# Swapping residues in a minibinder against a DUF397 protein

The target is a DUF397 domain-containing protein from Streptomycetaceae.

Target sequence: MSASPTEWQKSSFSGGGGENCVELKRAHDGAIKMRESDDPNVVVSTTPEKLAAFIAGVKAGEFDHLLS

Starting binder: MPRIYITSELRRARDGRRVVRFVAAFANGGFERRVVLDVTLPADLPEDEARRRADRLAEQFFAWLAEQNPALEALYRAFARRLRRR

Co-folded model of the target and the binder:
């Protein structure tokens, strides 16, 4: 598992808005970044550690009351 | 009982660019988990436009997470609902 790509990569993800293409990359500092192809100056960032901790809470069943 | 709180704050970076920071907090009893999303936007956007574009992209990010992790669908739906009630 080598270096993270520094280039935006297009995703075929379409669940958020139909025809919009989203692009993703992992920055050198480990942040995960996303943008829409047609709005490239608007970028969301988060870090894998914080995201993983959040997802772990979900997997531990902390949302189960909302789903039941 | 678990509760989901999603808040946002509009800021300016030192270079004048807009930043909207979303904090998705998940509370259960006496403890809390947080994830922070920072959306960076061009400096010259009106405040309402910056918030609207940031909300759209953050929603897409949570939708992408839900595609990767179906258990997060409820979180995505909660986020989308809060944007509409804003």
């Amino acid at each position: 598992m080598s270096a993270s790509p520094t280039e935006w990569q297009k995703s075929s993800f379409s669940g958020g808005g139909g025809e919009n293409c989203v692009e993703l990359k992992r920055a050198h500092d480990g942040a995960i970044k996303m943008r829409e192809s047609d709005d490239p100056n608007v970028v969301v960032s988060t870090t894998p550690e914080k995201l993983a901790a959040f997802i772990a809470g979900v997997k531990a069943g902390e949302f189960d009351h909302l789903l039941s | 009982m678990p509760r989901i709180y999603i808040t946002s704050e509009l800021r300016r970076a030192r270079d004048g660019r807009r930043v909207v920071r979303f904090v998705a907090a998940f509370a259960n009893g006496g403890f809390e988990r947080r994830v922070v999303l920072d959306v960076t936007l061009p400096a010259d956007l009106p405040e309402d436009e910056a918030r609207r574009r940031a909300d759209r992209l953050a929603e897409q990010f949570f939708a992408w997470l839900a595609e990767q992790n179906p258990a997060l669908e409820a979180l995505y739906r909660a986020f989308a609902r809060r944007l509409r009630r804003r």

All structures and binding changes here are computational predictions, not experimental observations.

## Phe31Leu, Asp38Ala, Leu57Asn

With leucine in place of the binder's Phe31, alanine in place of Asp38 and asparagine in place of Leu57, the modelled interaction is about unchanged. The starting binder remains the template, the design each mutant is built on and compared with.

Ala38 keeps the backbone hydrogen bond to target Ser45, which needs no particular side chain. Polar Asn57 retains only target Val42 from leucine's broad, mostly hydrophobic patch, while Leu31 picks up target Glu62 and Phe63. These effects may cancel.

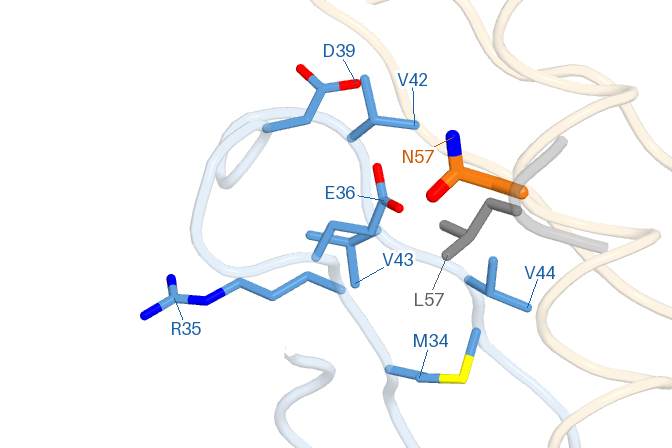
Asparagine (new, orange) in place of Leu57 (old, gray), with target residues in blue, including Met34 and Val42 to Val44. Here and below, any dashes link polar atoms that lie close in one sampled model; a bond that most other predictions lack is treated as absent in the text.

## Leu37Pro, Leu75Trp

Proline in place of Leu37 and tryptophan in place of Leu75 give a large predicted loss, and the mutant cannot be placed reliably on the target. Leu37 normally rests on target Val44 and Thr46, within a strand that pairs with the target's. Proline could disrupt that strand, and tryptophan may crowd target Phe54, which Leu75 touches.

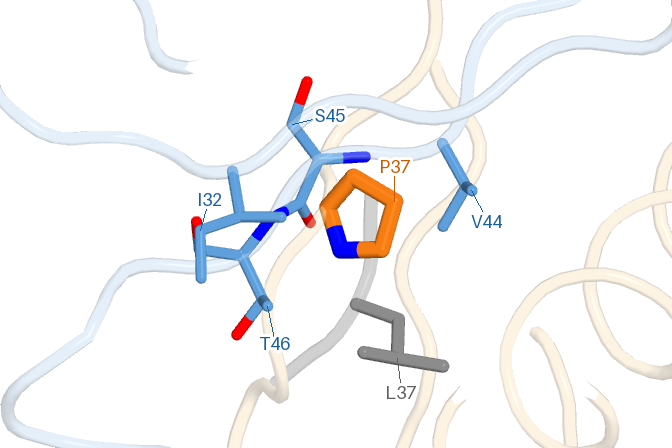
Proline in place of Leu37, overlaid on the template's pose near target Val44 and Thr46.

## Val35Arg, Glu67Val, Leu75Ile

Arginine in place of Val35, valine in place of Glu67 and isoleucine in place of Leu75 are expected to reduce affinity. Arg35 and Val67 keep their target partners, Phe54 and Phe13, but Ile75 loses its contact with Phe54. The binder shifts and gives up backbone hydrogen bonds to target Ser45 and Thr46, so poorer strand pairing is a plausible cause.

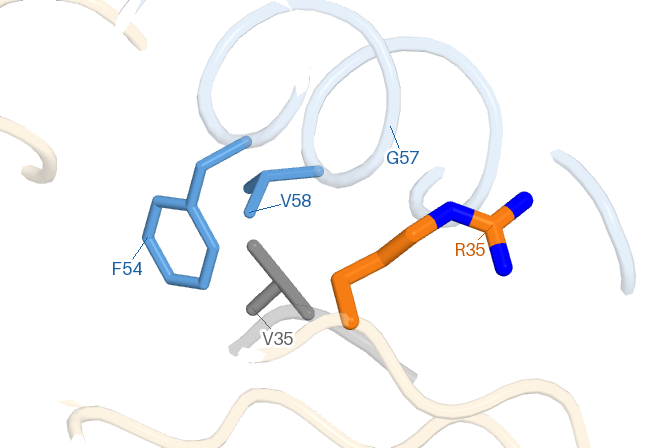
Arginine in place of Val35 near target Phe54 and Gly57, with the old binder overlaid on the new pose.

## Ala24Gly, Leu41Phe, Pro42Gly

The modelled interaction gets weaker with glycine in place of Ala24, phenylalanine in place of Leu41 and glycine in place of Pro42. Phe41 still meets target Val42, Gly42 adds a backbone hydrogen bond to target Asn41, and position 24 loses only a marginal contact. That explains little, though two glycines might loosen the binder.

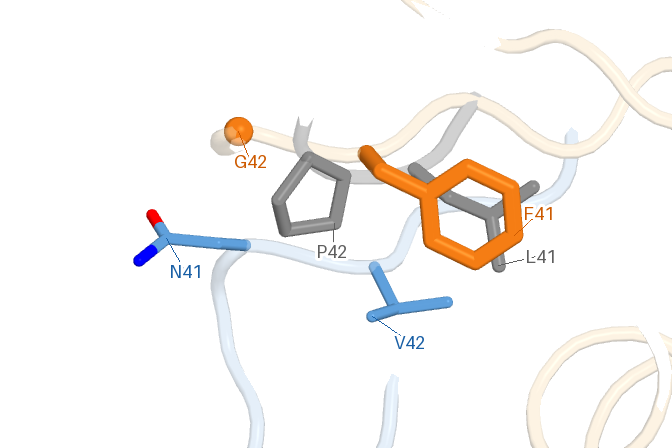
Phenylalanine in place of Leu41 and glycine in place of Pro42, beside target Asn41 and Val42.

## Pro42Ile, Ala63Ser

A predicted loss follows from isoleucine in place of Pro42 and serine in place of Ala63. Ser63 stays against target Phe13. Ile42 pairs with target Val43 instead of touching Asn41, but the binder shifts, Val36 loses its hydrogen bond to target Thr46, and Leu37 leaves its usual site. Both mutants lacking Pro42 fare worse, hinting that its rigidity helps.

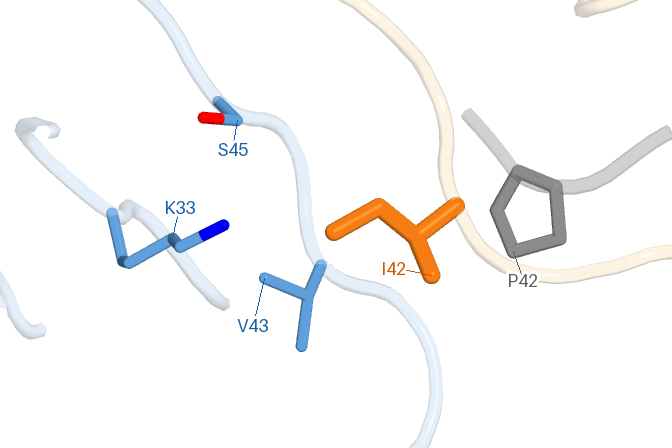
Isoleucine in place of Pro42 near target Val43, with the old binder overlaid on the new pose.

## Phe26Leu, Gln60Arg, Ala74Arg

Leucine in place of Phe26, arginine in place of Gln60 and arginine in place of Ala74 make the modelled interaction stronger. This mutant becomes the template.

Phe26 touched only target Phe63, whereas the more flexible leucine also reaches Phe54 and Leu66. Arg60 turns a hydrogen bond with target Glu36 into a salt bridge and bonds to the backbone of target Asn20. Arg74 adds packing and a hydrogen bond at target Leu67. Any of the three could contribute.

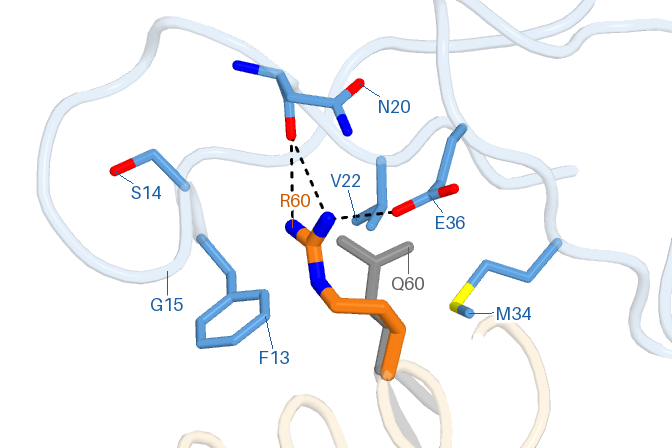
Arginine in place of Gln60, near target Asn20 and Glu36.

## Val39Ile, Leu65Tyr, Leu72Met

Isoleucine in place of Val39, tyrosine in place of Leu65 and methionine in place of Leu72 are expected to reduce affinity sharply. No dependable binding arrangement emerges. The original residues cover target Val44, Leu51, and Ile55 with Val58, respectively. Every replacement is larger or longer, so overpacking is a reasonable guess.

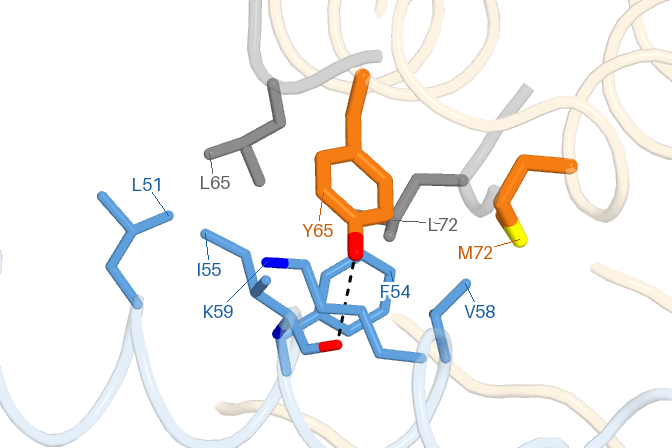
Tyrosine in place of Leu65 and methionine in place of Leu72, near target Leu51, Ile55 and Val58.

## Leu26Met, Leu37Tyr

The predicted loss is large for methionine in place of Leu26 with tyrosine in place of Leu37. The complex is too uncertain to read new contacts from. Methionine is chemically close to leucine, so I suspect the tyrosine more, as its ring may not fit against target Val44 and Thr46.

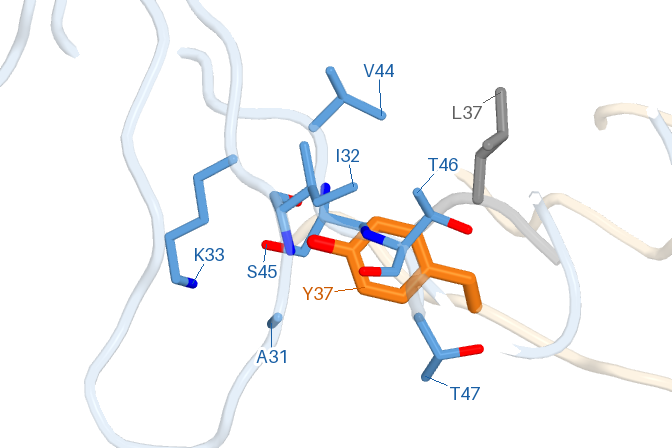
Tyrosine in place of Leu37, overlaid on the template's pose near target Val44 to Thr46.

## Leu41Ala, Arg60Gln

Alanine in place of Leu41 and glutamine in place of Arg60 leave predicted affinity about level, and the template stands. Ala41 only grazes target Val42, which the binder's Arg53 now touches. Gln60 returns to hydrogen bonding with target Glu36, suggesting that the salt bridge is dispensable.

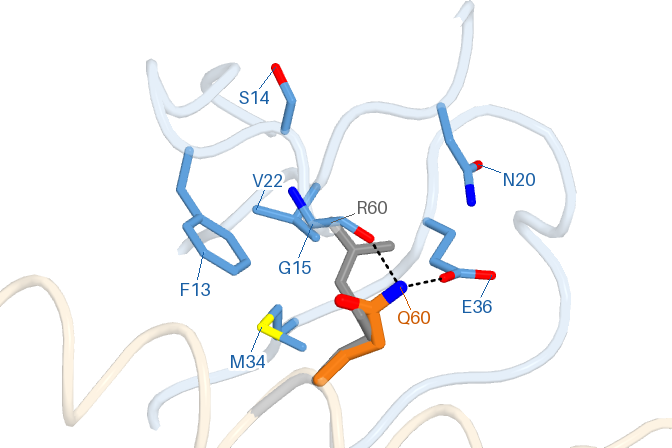
Glutamine in place of Arg60, near target Asn20 and Glu36.

## Arg33Lys, Leu37Tyr, Leu57Met

With lysine in place of Arg33, tyrosine in place of Leu37 and methionine in place of Leu57, the modelled interaction gets much weaker. Again there is no trustworthy placement. Lysine keeps the charge that pairs with target Glu62, and methionine stays hydrophobic. All three mutants replacing Leu37 lose a defined pose, which implicates that position without isolating it.

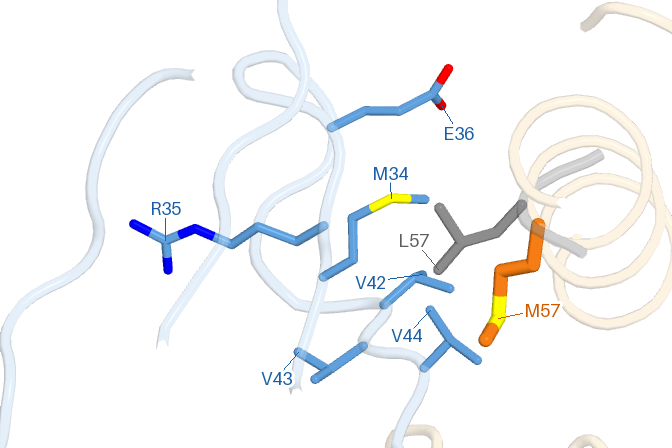
Methionine in place of Leu57, overlaid on the template's pose near target Met34 and Val42 to Val44.

## Ala27Trp, Val35Leu, Trp64Asp

There is no clear predicted change from tryptophan in place of Ala27, leucine in place of Val35 and aspartate in place of Trp64, so none is kept. Trp27 stays peripheral, and Leu35 adds target Lys50 to its contacts with Leu51 and Phe54. Asp64 largely gives up tryptophan's packing on target Phe13 and Leu24, perhaps offset by Arg60 settling onto target Val22 and Met34.

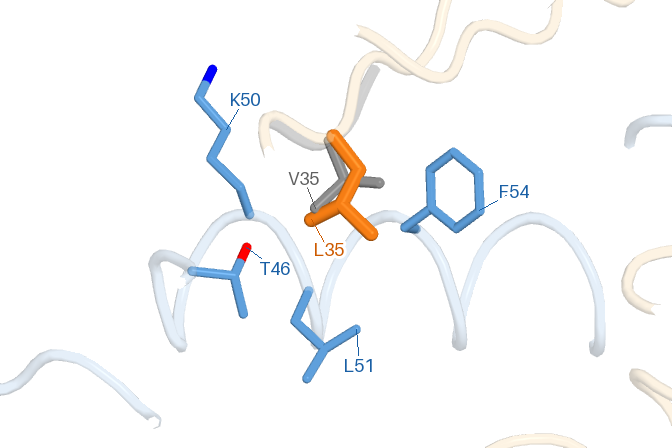
Leucine in place of Val35, near target Lys50, Leu51 and Phe54.

## Asn28Ser, Ala63Lys

Serine in place of Asn28 and lysine in place of Ala63 are expected to enhance affinity. Both swaps enter the template.

The contacts do not readily explain this. Ser28 stays on target Phe63 but drops a hydrogen bond to the backbone of target Glu62, and Lys63 leaves target Phe13. Arg60 trades its salt bridge for packing on target Val22 and Met34, although that packing also appeared in the previous mutant without a gain.

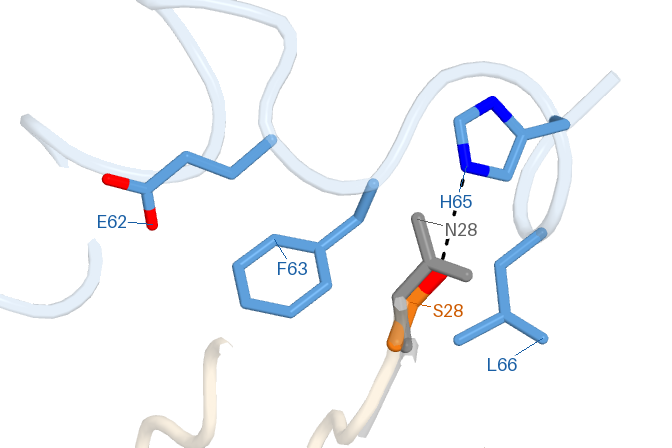
Serine in place of Asn28, near target Glu62 and Phe63.

## Phe31Val, Val35Leu, Lys63Ala

Valine in place of Phe31, leucine in place of Val35 and alanine in place of Lys63 bring a predicted loss. The smaller Val31 no longer reaches target Glu62, while Leu35 keeps valine's partners. With Ala63 back, the target Phe13 contacts and Arg60's salt bridge return, and Arg60 leaves target Met34. Those restored contacts are apparently not enough.

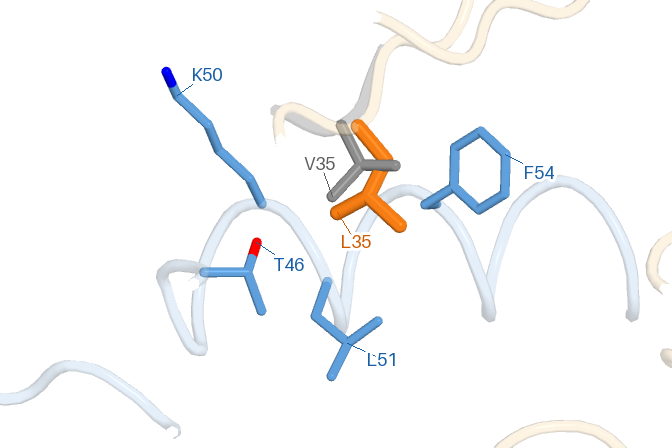
Leucine in place of Val35, beside target Leu51 and Phe54.

## Leu26Gln, Phe31His, Arg34Gln

The modelled interaction becomes far weaker with glutamine in place of Leu26, histidine in place of Phe31 and glutamine in place of Arg34. Position 34 stays marginal, but binder residues 26, 28, 31 and 33 all lose target Phe63, and Arg33's salt bridge to target Glu62 breaks. Polar side chains seem poorly suited to covering this aromatic patch.

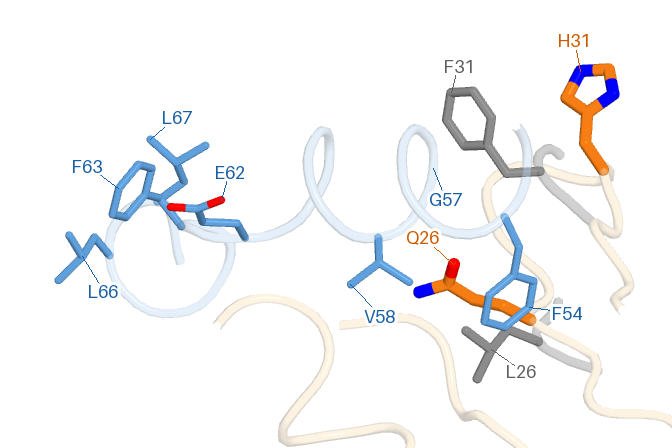
Glutamine in place of Leu26 and histidine in place of Phe31, near target Phe54, Phe63 and Leu66.

## Val35Leu, Asn69His

Predicted affinity holds about steady with leucine in place of Val35 and histidine in place of Asn69, leaving the template as it is. Leu35 reaches target Lys50, and His69 touches target Ile55 and hydrogen bonds to target Lys59. These contacts may be too exposed to add much.

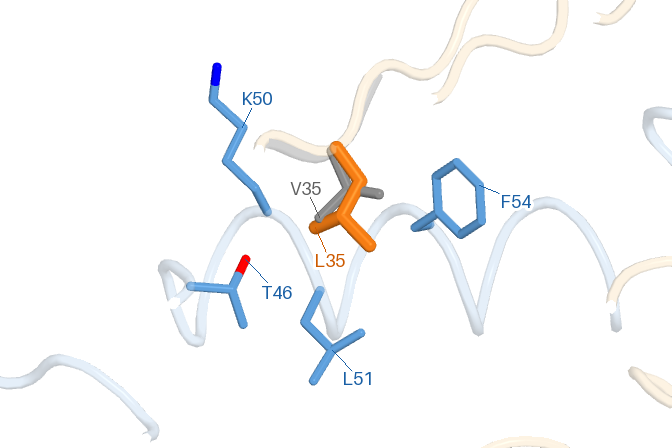
Leucine in place of Val35, with target Thr46, Lys50, Leu51 and Phe54.

## Ala24Lys, Arg60Lys

Lysine in place of Ala24 together with lysine in place of Arg60 produces a large predicted loss. Lys60 forms a salt bridge with target Glu36 but abandons target Val22 and Met34. Lys24 makes little target contact, yet Leu26 loses target Leu66 and Val36 its hydrogen bond to target Thr46. Since glutamine was tolerated at 60 earlier, a disruptive charge at 24 is a possible cause.

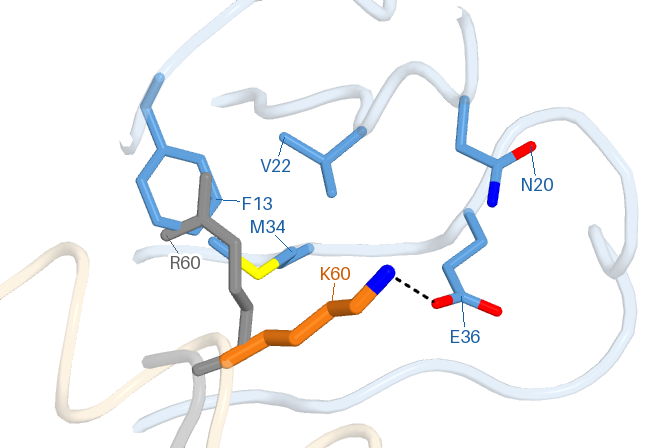
Lysine in place of Arg60, near target Val22, Met34 and Glu36.

## Leu26His, Leu57Met, Leu65Trp

Histidine in place of Leu26, methionine in place of Leu57 and tryptophan in place of Leu65 are expected to reduce affinity greatly. Met57 retains broad packing, and Trp65 extends from target Leu51 to Phe54 and Ile55. However, His26 loses target Phe63 and Leu66, and Ser28 and Phe31 also come off that Phe63. This echoes the mutant with glutamine at 26, though tryptophan's bulk may contribute.

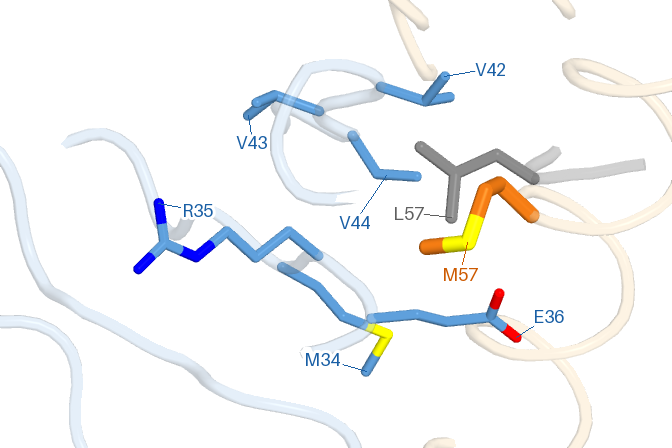
Methionine in place of Leu57, near target Met34, Glu36, Val42 and Val44.

## Arg33Asn, Asp38Lys

With asparagine in place of Arg33 and lysine in place of Asp38, the modelled interaction weakens. Lys38 preserves the backbone bond to target Ser45. Short, neutral Asn33 keeps target Phe54 but loses Phe63 and the Glu62 salt bridge, making it the likelier cause.

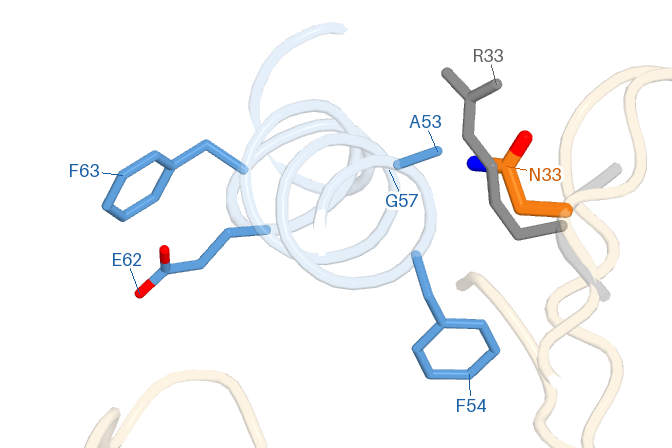
Asparagine in place of Arg33, near target Phe54, Glu62 and Phe63.

## The resulting design

The best design is the template carrying Leu26, Ser28, Arg60, Lys63 and Arg74. Its predicted gain over the starting binder is large, and its interface is modelled with confidence.

Final binder: MPRIYITSELRRARDGRRVVRFVAALASGGFERRVVLDVTLPADLPEDEARRRADRLAERFFKWLAEQNPALERLYRAFARRLRRR

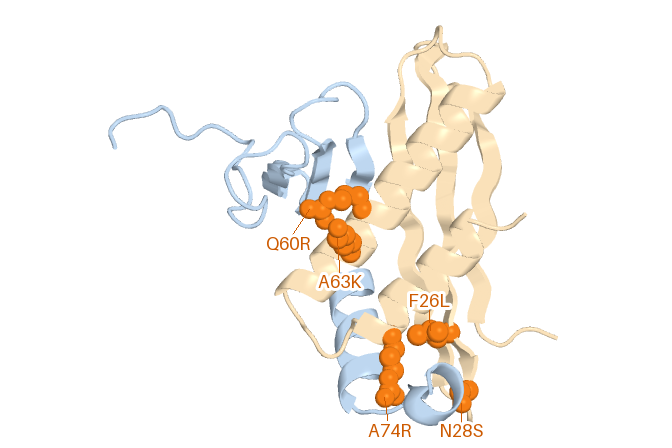
The final complex, with the target pale blue, the binder pale orange and the changed side chains as orange spheres.

## What this target wants

The predictions favor an intact strand pairing, with binder residues 36, 38 and 40 hydrogen bonded to target Thr46, Ser45 and Val43. Keep Leu37 and Val39 against target Val44, and Pro42 just past the strand. Position 38 appears to matter mainly for its backbone.

They also favor hydrophobic cover for target Phe54, Phe63 and Leu66, supplied by Leu26 and Phe31, with the long, positive Arg33 reaching target Glu62. Aliphatic residues at binder positions 35, 65, 72 and 75 suit the helical face formed by target Leu51, Phe54, Ile55 and Val58. Leu57, Arg60 and Phe61 cover the target's sheet around Met34, where a salt bridge to its Glu36 looks optional.

Avoid proline or tyrosine at 37, polar residues at 26, glycine or lysine at 24, and bulky aromatics at 65. Each was tried only alongside other swaps, so these warnings are inferences from the predictions.